Side-chain substitutions in a minibinder against a DUF433 domain-containing protein

A phenylalanine on one of the target's helices is the most distinctive residue of this site, which otherwise mixes aliphatic and polar side chains. The target is a DUF433 domain-containing protein, possibly a single domain of it, and the binder is an 88-residue helical miniprotein. All structures and binding outcomes described here come from computational prediction, not from measurement.

Target sequence: MKTAPRVISNPAILGGKLVVKGTRISVEFILELMTSGMTVSEIIKEYPQLTAADIKAAFNQDIATAIT

Starting binder sequence: PARELRRARRIFNAFARLDDDDPRFIFALDVFGYILRANGGSESLGEVLERLSAEELRRHISEAAREQGREDLAQFVIDRVEEAIAAQ

This is the structural model for those sequences.
């Protein structure tokens, strides 16, 4: 099963923060939008380069991150 | 090292196989956002999902459904979450 990565880091983009591929929108920013009360549909309306799959990927990163 | 967040991972994975344009999947994402907001936003999704009781999760799901006018989807999300918890 082939899947392209949806979230990447690049030192030239936001200091290496995880961003949605092809955008300058970080995982952190997506999570901030969700926690502020925006729905998936509202986020995509405001940032049409994002998809529901990108928001899923942001949550997946947040689950994968352990507190150290 | 971090503990494996088995419950949280299982809950998340219960919805991850749905099609990205499935309204049930979209609502599940909105529920996760609601849960983060309702719990202060200082914990990761994994930490919150690992910590909350099934009763608290059901309450949050029902509240999110009501806030968004998607009460039609509440039971679907509740059933999947409870199934994921029970699969220990």
């Amino acid at each position: 099963m082939k899947t392209a990565p949806r979230v990447i880091s690049n030192p030239a983009i936001l200091g290496g923060k995880l961003v949605v591929k092809g955008t300058r929108i970080s995982v952190e920013f997506i999570l901030e939008l969700m926690t502020s009360g925006m729905t998936v549909s509202e986020i995509i309306k405001e940032y049409p380069q994002l998809t529901a799959a990108d928001i899923k990927a942001a949550f997946n990163q947040d689950i994968a991150t352990a507190i150290t | 090292p971090a503990r494996e967040l088995r419950r949280a991972r299982r809950i998340f994975n219960a919805f991850a196989r749905l099609d990205d344009d499935d309204p049930r999947f979209i609502f599940a994402l909105d529920v996760f956002g609601y849960i983060l907001r309702a719990n202060g936003g200082s914990e990761s999704l994994g930490e919150v999902l690992e910590r909350l009781s099934a009763e608290e999760l059901r309450r949050h799901i029902s509240e999110a459904a009501r806030e968004q006018g998607r009460e039609d989807l509440a039971q679907f999300v509740i059933d999947r979450v409870e199934e994921a918890i029970a699969a220990q």

In the starting model, the target's Phe59 is surrounded by the binder's Phe12 from helix 1, Leu29, Phe32 and Leu36 from helix 2, and Leu45 from helix 3. Each round alters the best design so far, called the parent sequence, and is compared with it. Substitutions are always in the binder, and only those that improve the prediction are carried forward.

Round 1 introduces E4I, which is predicted to be neutral. Neither glutamate nor isoleucine makes steady contact with the target from this N-terminal loop position, so the added hydrophobic surface finds no evident use.

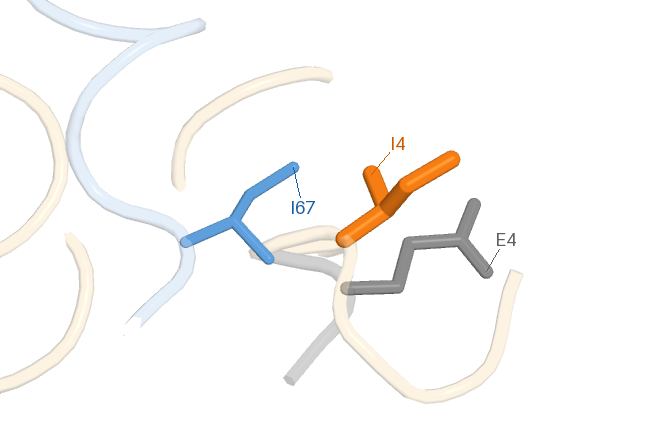
E4I near the target's Ile67, with the old side chain in gray, the new one in orange and target residues in blue, as in all close-ups. Dashes in these pictures mark polar contacts in a single prediction; the discussion ignores those that don't recur across predictions.

In round 2, G33Y is predicted to be strongly deleterious. The binder's Gly33, in helix 2, only grazes the target's Met34, Thr35 and Phe59. Tyrosine packs against Met34 and Phe59 and hydrogen-bonds to Asp62, but the pose shifts. Although the binder makes new contacts with Lys56, its Arg9, Phe12 and Leu29 lose the target's Ile63, Asn60 and Ile55, respectively. The ring probably needs more room than the original pose allows.

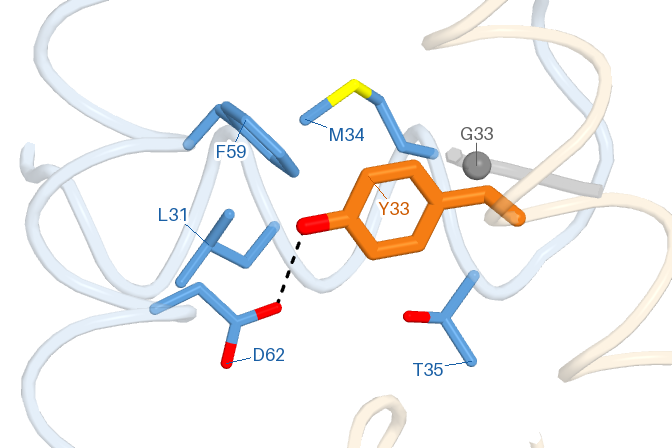
G33Y with the target's Leu31, Met34, Thr35, Phe59 and Asp62.

Round 3 tests Q68N, and the prediction is essentially unchanged. This helix 4 residue only brushes the target's Thr39 with either amide, so shortening it gives up little.

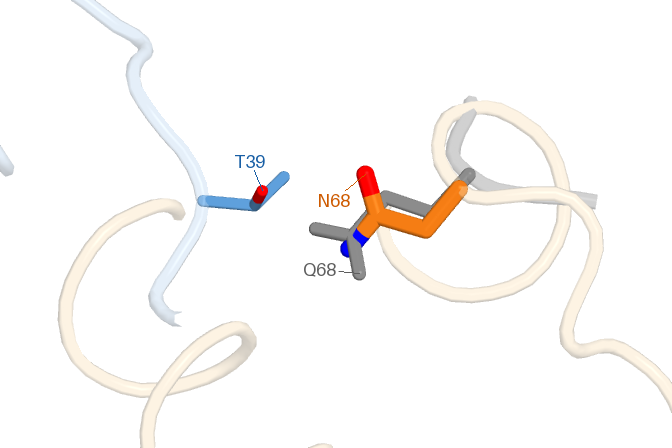
Q68N beside the target's Thr39.

Round 4 combines A2R and L29R, and the modelled interface deteriorates sharply. The variant cannot be placed on the target with confidence. The binder's Ala2 has no steady target contact, whereas Leu29 nestles among the target's Val40, Ala52, Ile55, Lys56 and Phe59. A charge in that largely nonpolar pocket is the likelier cause, though the substitutions are not tested separately.

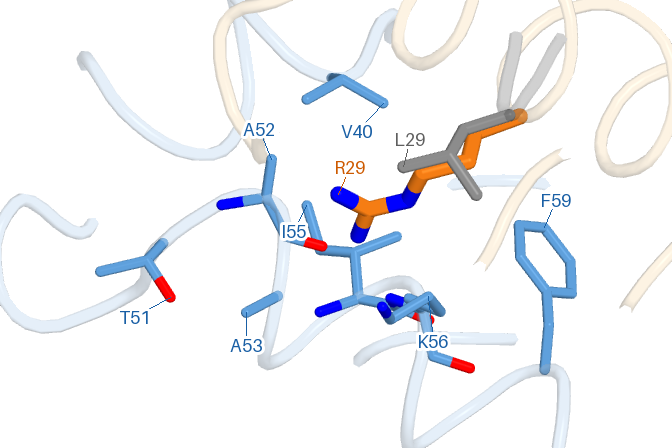
L29R overlaid on the parent's pose, with target residues including Val40, Ala52, Ile55, Lys56 and Phe59.

Round 5 pairs L5G with F32W and comes out ahead in the prediction. In the binder's N-terminal loop, a glancing contact with the target's Ile63 gives way to one with Ile67. In helix 2, tryptophan packs on the target's Phe59 as phenylalanine did, and the binder's Phe25 gains contact with Ala52. The broader ring may cover Phe59 better, but neither substitution can be credited alone. Both enter the parent sequence.

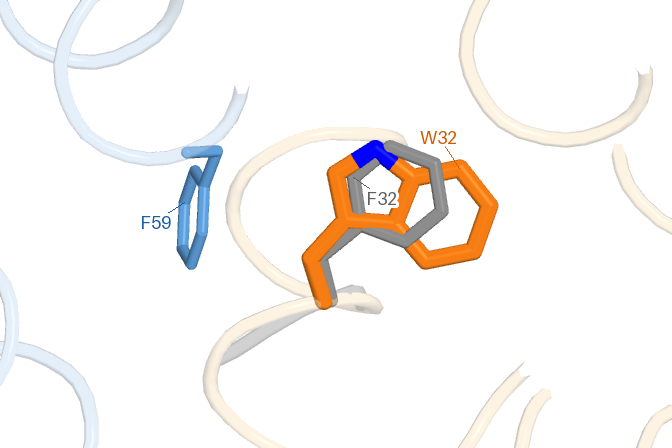
F32W against the target's Phe59.

In round 6, L36P and L45P together give a large predicted loss. Binder position 36 moves from the target's Phe59 to Thr35. Position 45 keeps Phe59 and gains Thr35, but gives up Ile63 and Asp62, including its backbone hydrogen bond to the latter. The binder's Phe25 and Leu29 also lose Ala52, and new polar contacts with Lys56 and Asp62 do not compensate. Proline has no backbone NH to donate and may distort both helices.

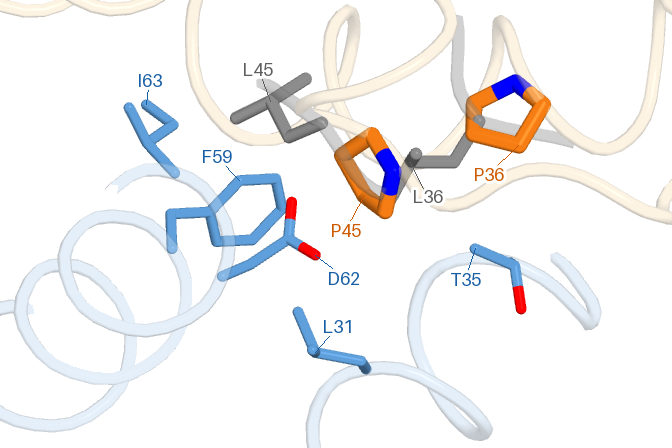
L36P and L45P with the target's Leu31, Thr35, Phe59, Asp62 and Ile63.

Round 7 makes L49R, which is far inferior by the score. This helix 3 residue skims the target's Ile63 before and after. Elsewhere, the binder's Leu45 stops packing on Asp62, while its Asp20 forms a salt bridge with Lys56. These changes hardly explain so large an effect; leucine may help seat helix 3 within the binder.

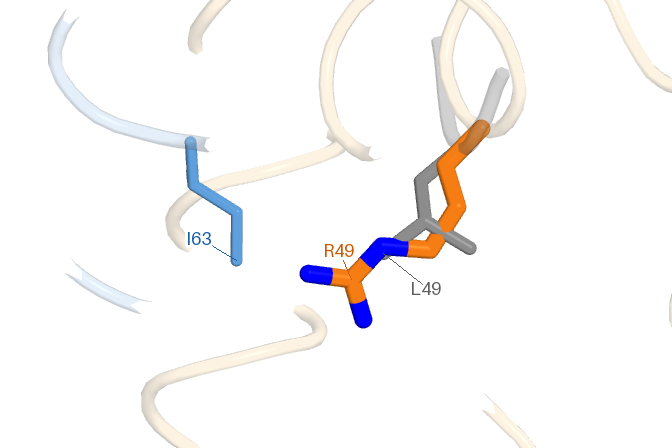
L49R near the target's Ile63.

Round 8 brings D20S and R37N, a pair predicted to be neutral. Serine in the binder's loop rests on the target's Ala53 as aspartate did. In helix 2, arginine's packing on the target's Thr35 and Gly37 is exchanged for an asparagine hydrogen bond to the Thr35 backbone, possibly an even trade.

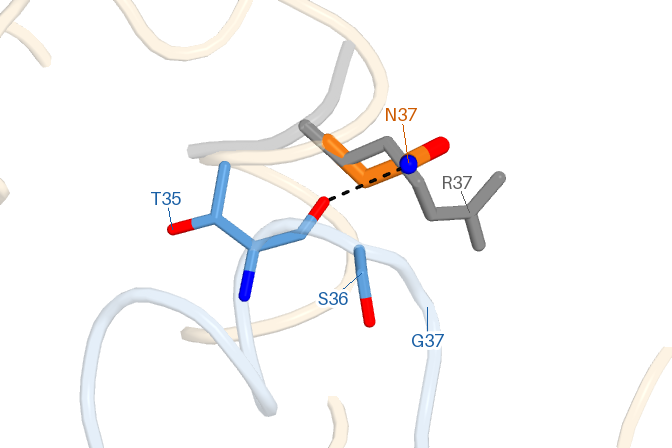
R37N beside the target's Thr35, Ser36 and Gly37.

With G33D and L49K in round 9, the design falls far behind in the prediction. No reliable pose emerges, so new contacts cannot be read. Aspartate would bring a charge close to the target's Met34 and Phe59, and lysine replaces the leucine near Ile63. Both binder positions have already fared poorly with another substitution, so either could be responsible.

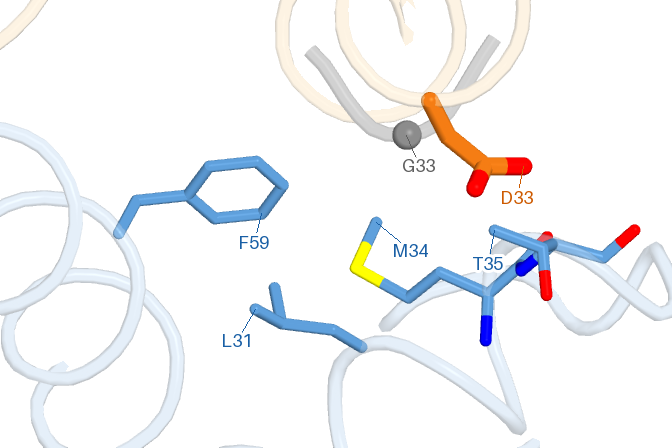
G33D with the target's Leu31, Met34, Thr35 and Phe59.

Round 10 joins R9N and D20L, with no appreciable predicted effect. The shorter residue in helix 1 loses arginine's hydrogen bond to the target's Asn60 and only grazes Ile63. Leucine at binder position 20 keeps the Ala53 contact, while Phe25 loses the target's Ala52. The hydrogen bond seems dispensable, unless the leucine offsets its loss.

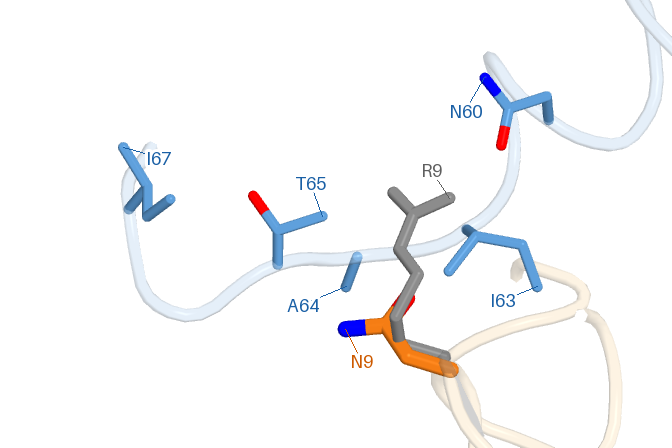
R9N with target residues including Asn60, Ile63 and Ile67.

In round 11, L29D with G33W is predicted to be severely deleterious. The model finds no convincing placement for the binder. Aspartate would put a charge in the pocket lined by the target's Val40, Ile55 and Phe59, and tryptophan would crowd the space beside Met34. Either could plausibly disrupt the helix 2 face.

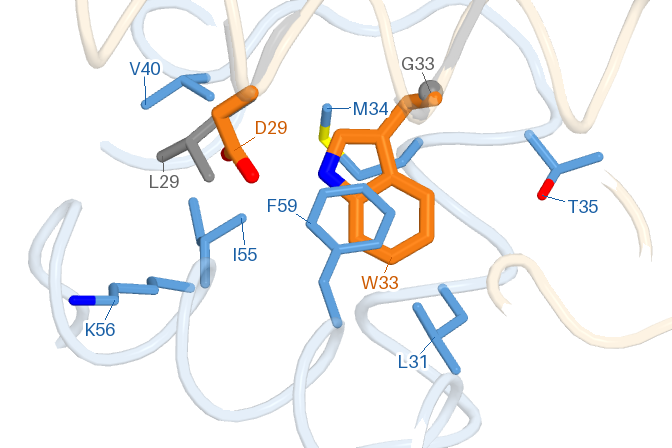
L29D and G33W overlaid on the parent's pose, with target residues including Met34, Val40, Ile55 and Phe59.

Round 12 introduces E47L, and the modelled interface holds level. In helix 3, leucine packs on the target's Ala66, which glutamate only brushes, but this small peripheral contact appears to add little.

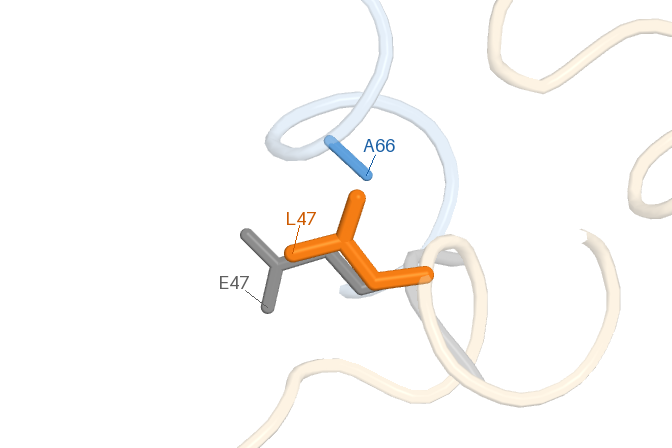
E47L beside the target's Ala66.

Round 13 tries E47D, which is likewise neutral in the prediction. Aspartate also packs on the target's Ala66. Since acidic and hydrophobic residues perform alike, this binder position seems indifferent to polarity.

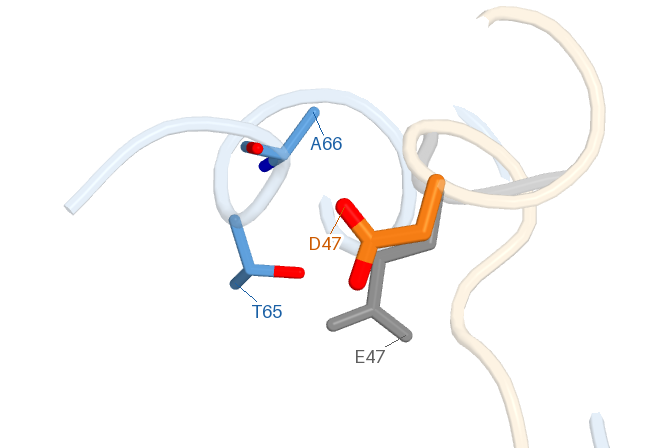
E47D with the target's Thr65 and Ala66.

Round 14 combines L36F and R37N for a large predicted loss. Binder residue 36 leaves the target's Phe59 for Leu31, and Asn37 packs on Thr35 without reaching Gly37. The binder's Gly46 gains a backbone hydrogen bond to Asp62, but its Arg9 and Leu45 lose packing on Ile63 and Asp62, respectively. R37N was tolerated in round 8, which casts suspicion on the phenylalanine.

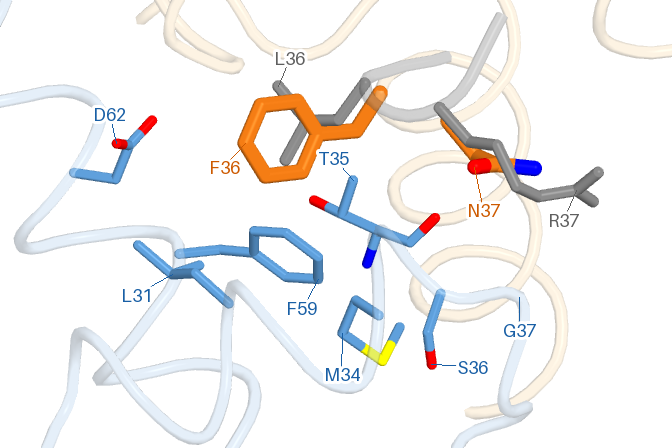
L36F and R37N with target residues including Leu31, Thr35, Gly37 and Phe59.

Round 15 tests L36F alone, and the modelled interface again deteriorates greatly. The ring lies against the target's Leu31 and Thr35 instead of Phe59. The same Arg9 and Leu45 contacts disappear, and the binder's Leu29 loses Phe59 too. This substitution is thus sufficient for the loss, probably because a rigid ring cannot fit where the branched leucine does.

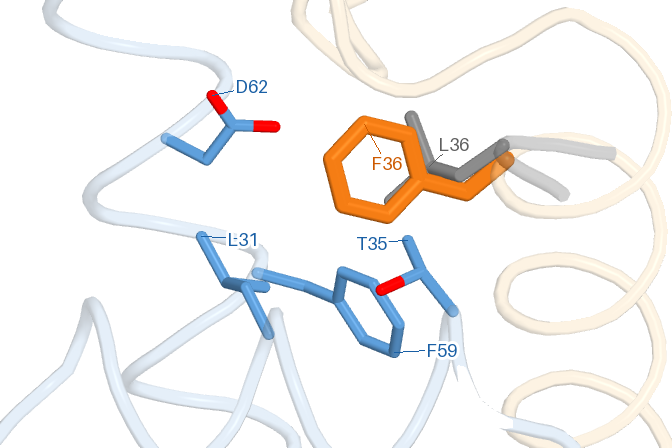
L36F with the target's Leu31, Thr35, Phe59 and Asp62.

In round 16, I26V ties with the parent sequence in the prediction. Both branched residues pack on the target's Val40 from helix 2, so isoleucine's extra carbon appears unnecessary.

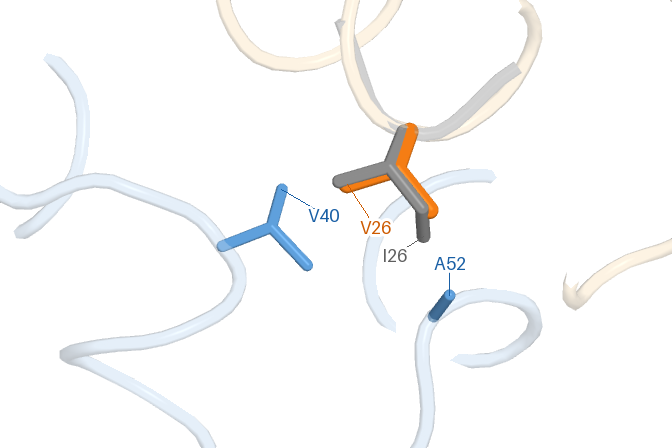
I26V with the target's Val40 and Ala52.

Round 17 pairs L29S with G41S and is greatly inferior by the score. Where the binder's Leu29 fills its pocket, serine merely skims the target's Met34, Val40 and Phe59. Loop residue 41 loses its faint contact with the target's Thr35, and the salt bridge from the binder's Asp20 to Lys56 returns without rescuing the design. Lost hydrophobic packing is the likely cause, although replacing a flexible loop glycine may contribute.

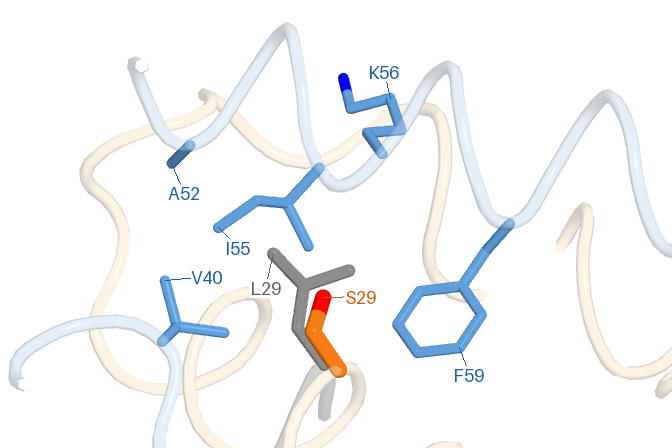
L29S with the target's Val40, Ala52, Ile55, Lys56 and Phe59.

Round 18 makes A16S, which is predicted to be neutral. This binder loop residue touches the target's Lys56 only lightly in either form, and the added hydroxyl finds no evident partner on the target.

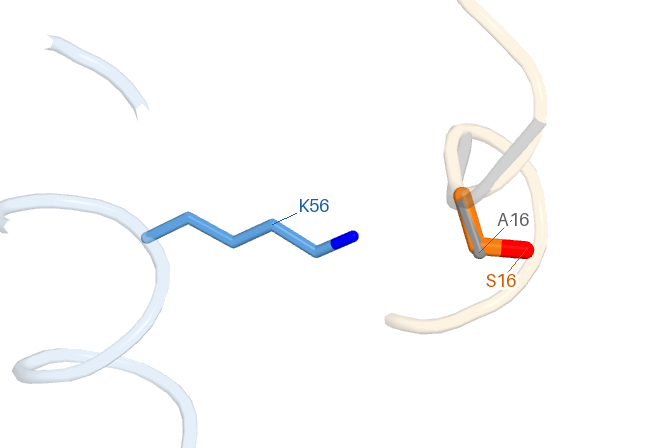
A16S near the target's Lys56.

In round 19, P1S is predicted to be beneficial. Neither residue at the binder's N-terminus makes steady contact with the target, so the contacts do not explain the gain. The substitution joins the parent sequence.

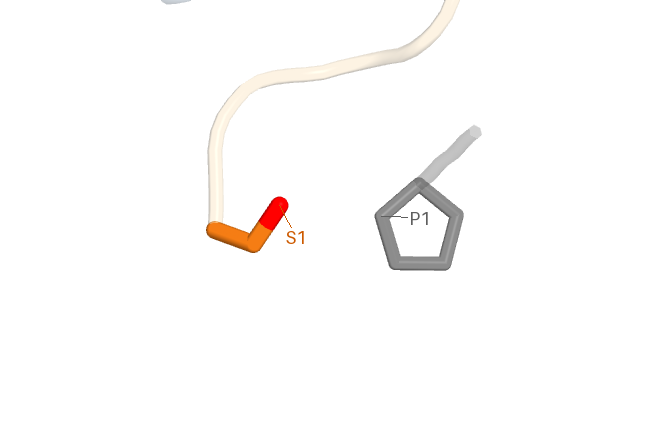
P1S, with the earlier binder overlaid on the variant's pose and no target residue near enough to draw.

The best design overall carries P1S, L5G and F32W. It is superior to the starting design by the score, and its interface is predicted with confidence.

Final binder sequence: SAREGRRARRIFNAFARLDDDDPRFIFALDVWGYILRANGGSESLGEVLERLSAEELRRHISEAAREQGREDLAQFVIDRVEEAIAAQ

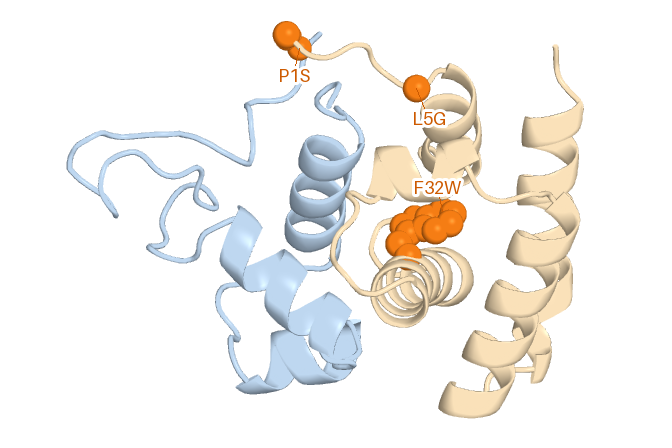
The final complex, with the target in pale blue, the binder in pale orange and side chains that differ from the start as orange spheres.

For this target, the predictions favor a closely fitted hydrophobic surface around its Phe59, supplied by the binder's Phe12, Leu29, Trp32, Leu36 and Leu45. Position 29 appears to need a nonpolar side chain that fills the pocket by the target's Val40 and Ile55, although every replacement there came with a second substitution. Position 32 suits an aromatic residue, with tryptophan favored in combination with Gly5. Glycine is preferred at 33, and leucine at 36, 45 and 49. The final model also retains hydrogen bonds from the binder's Asp30 to the target's Val40 backbone and from the Leu45 backbone to Asp62, neither tested in isolation.

The predictions are more permissive at binder positions 4, 9, 16, 20, 26, 37, 47 and 68. They argue against bulk at 33, an aromatic ring at 36, prolines in the contacting helices, and charged or small polar residues in place of the hydrophobic ones. A new hydrogen bond or salt bridge is not expected to repay disturbed packing around the target's Phe59.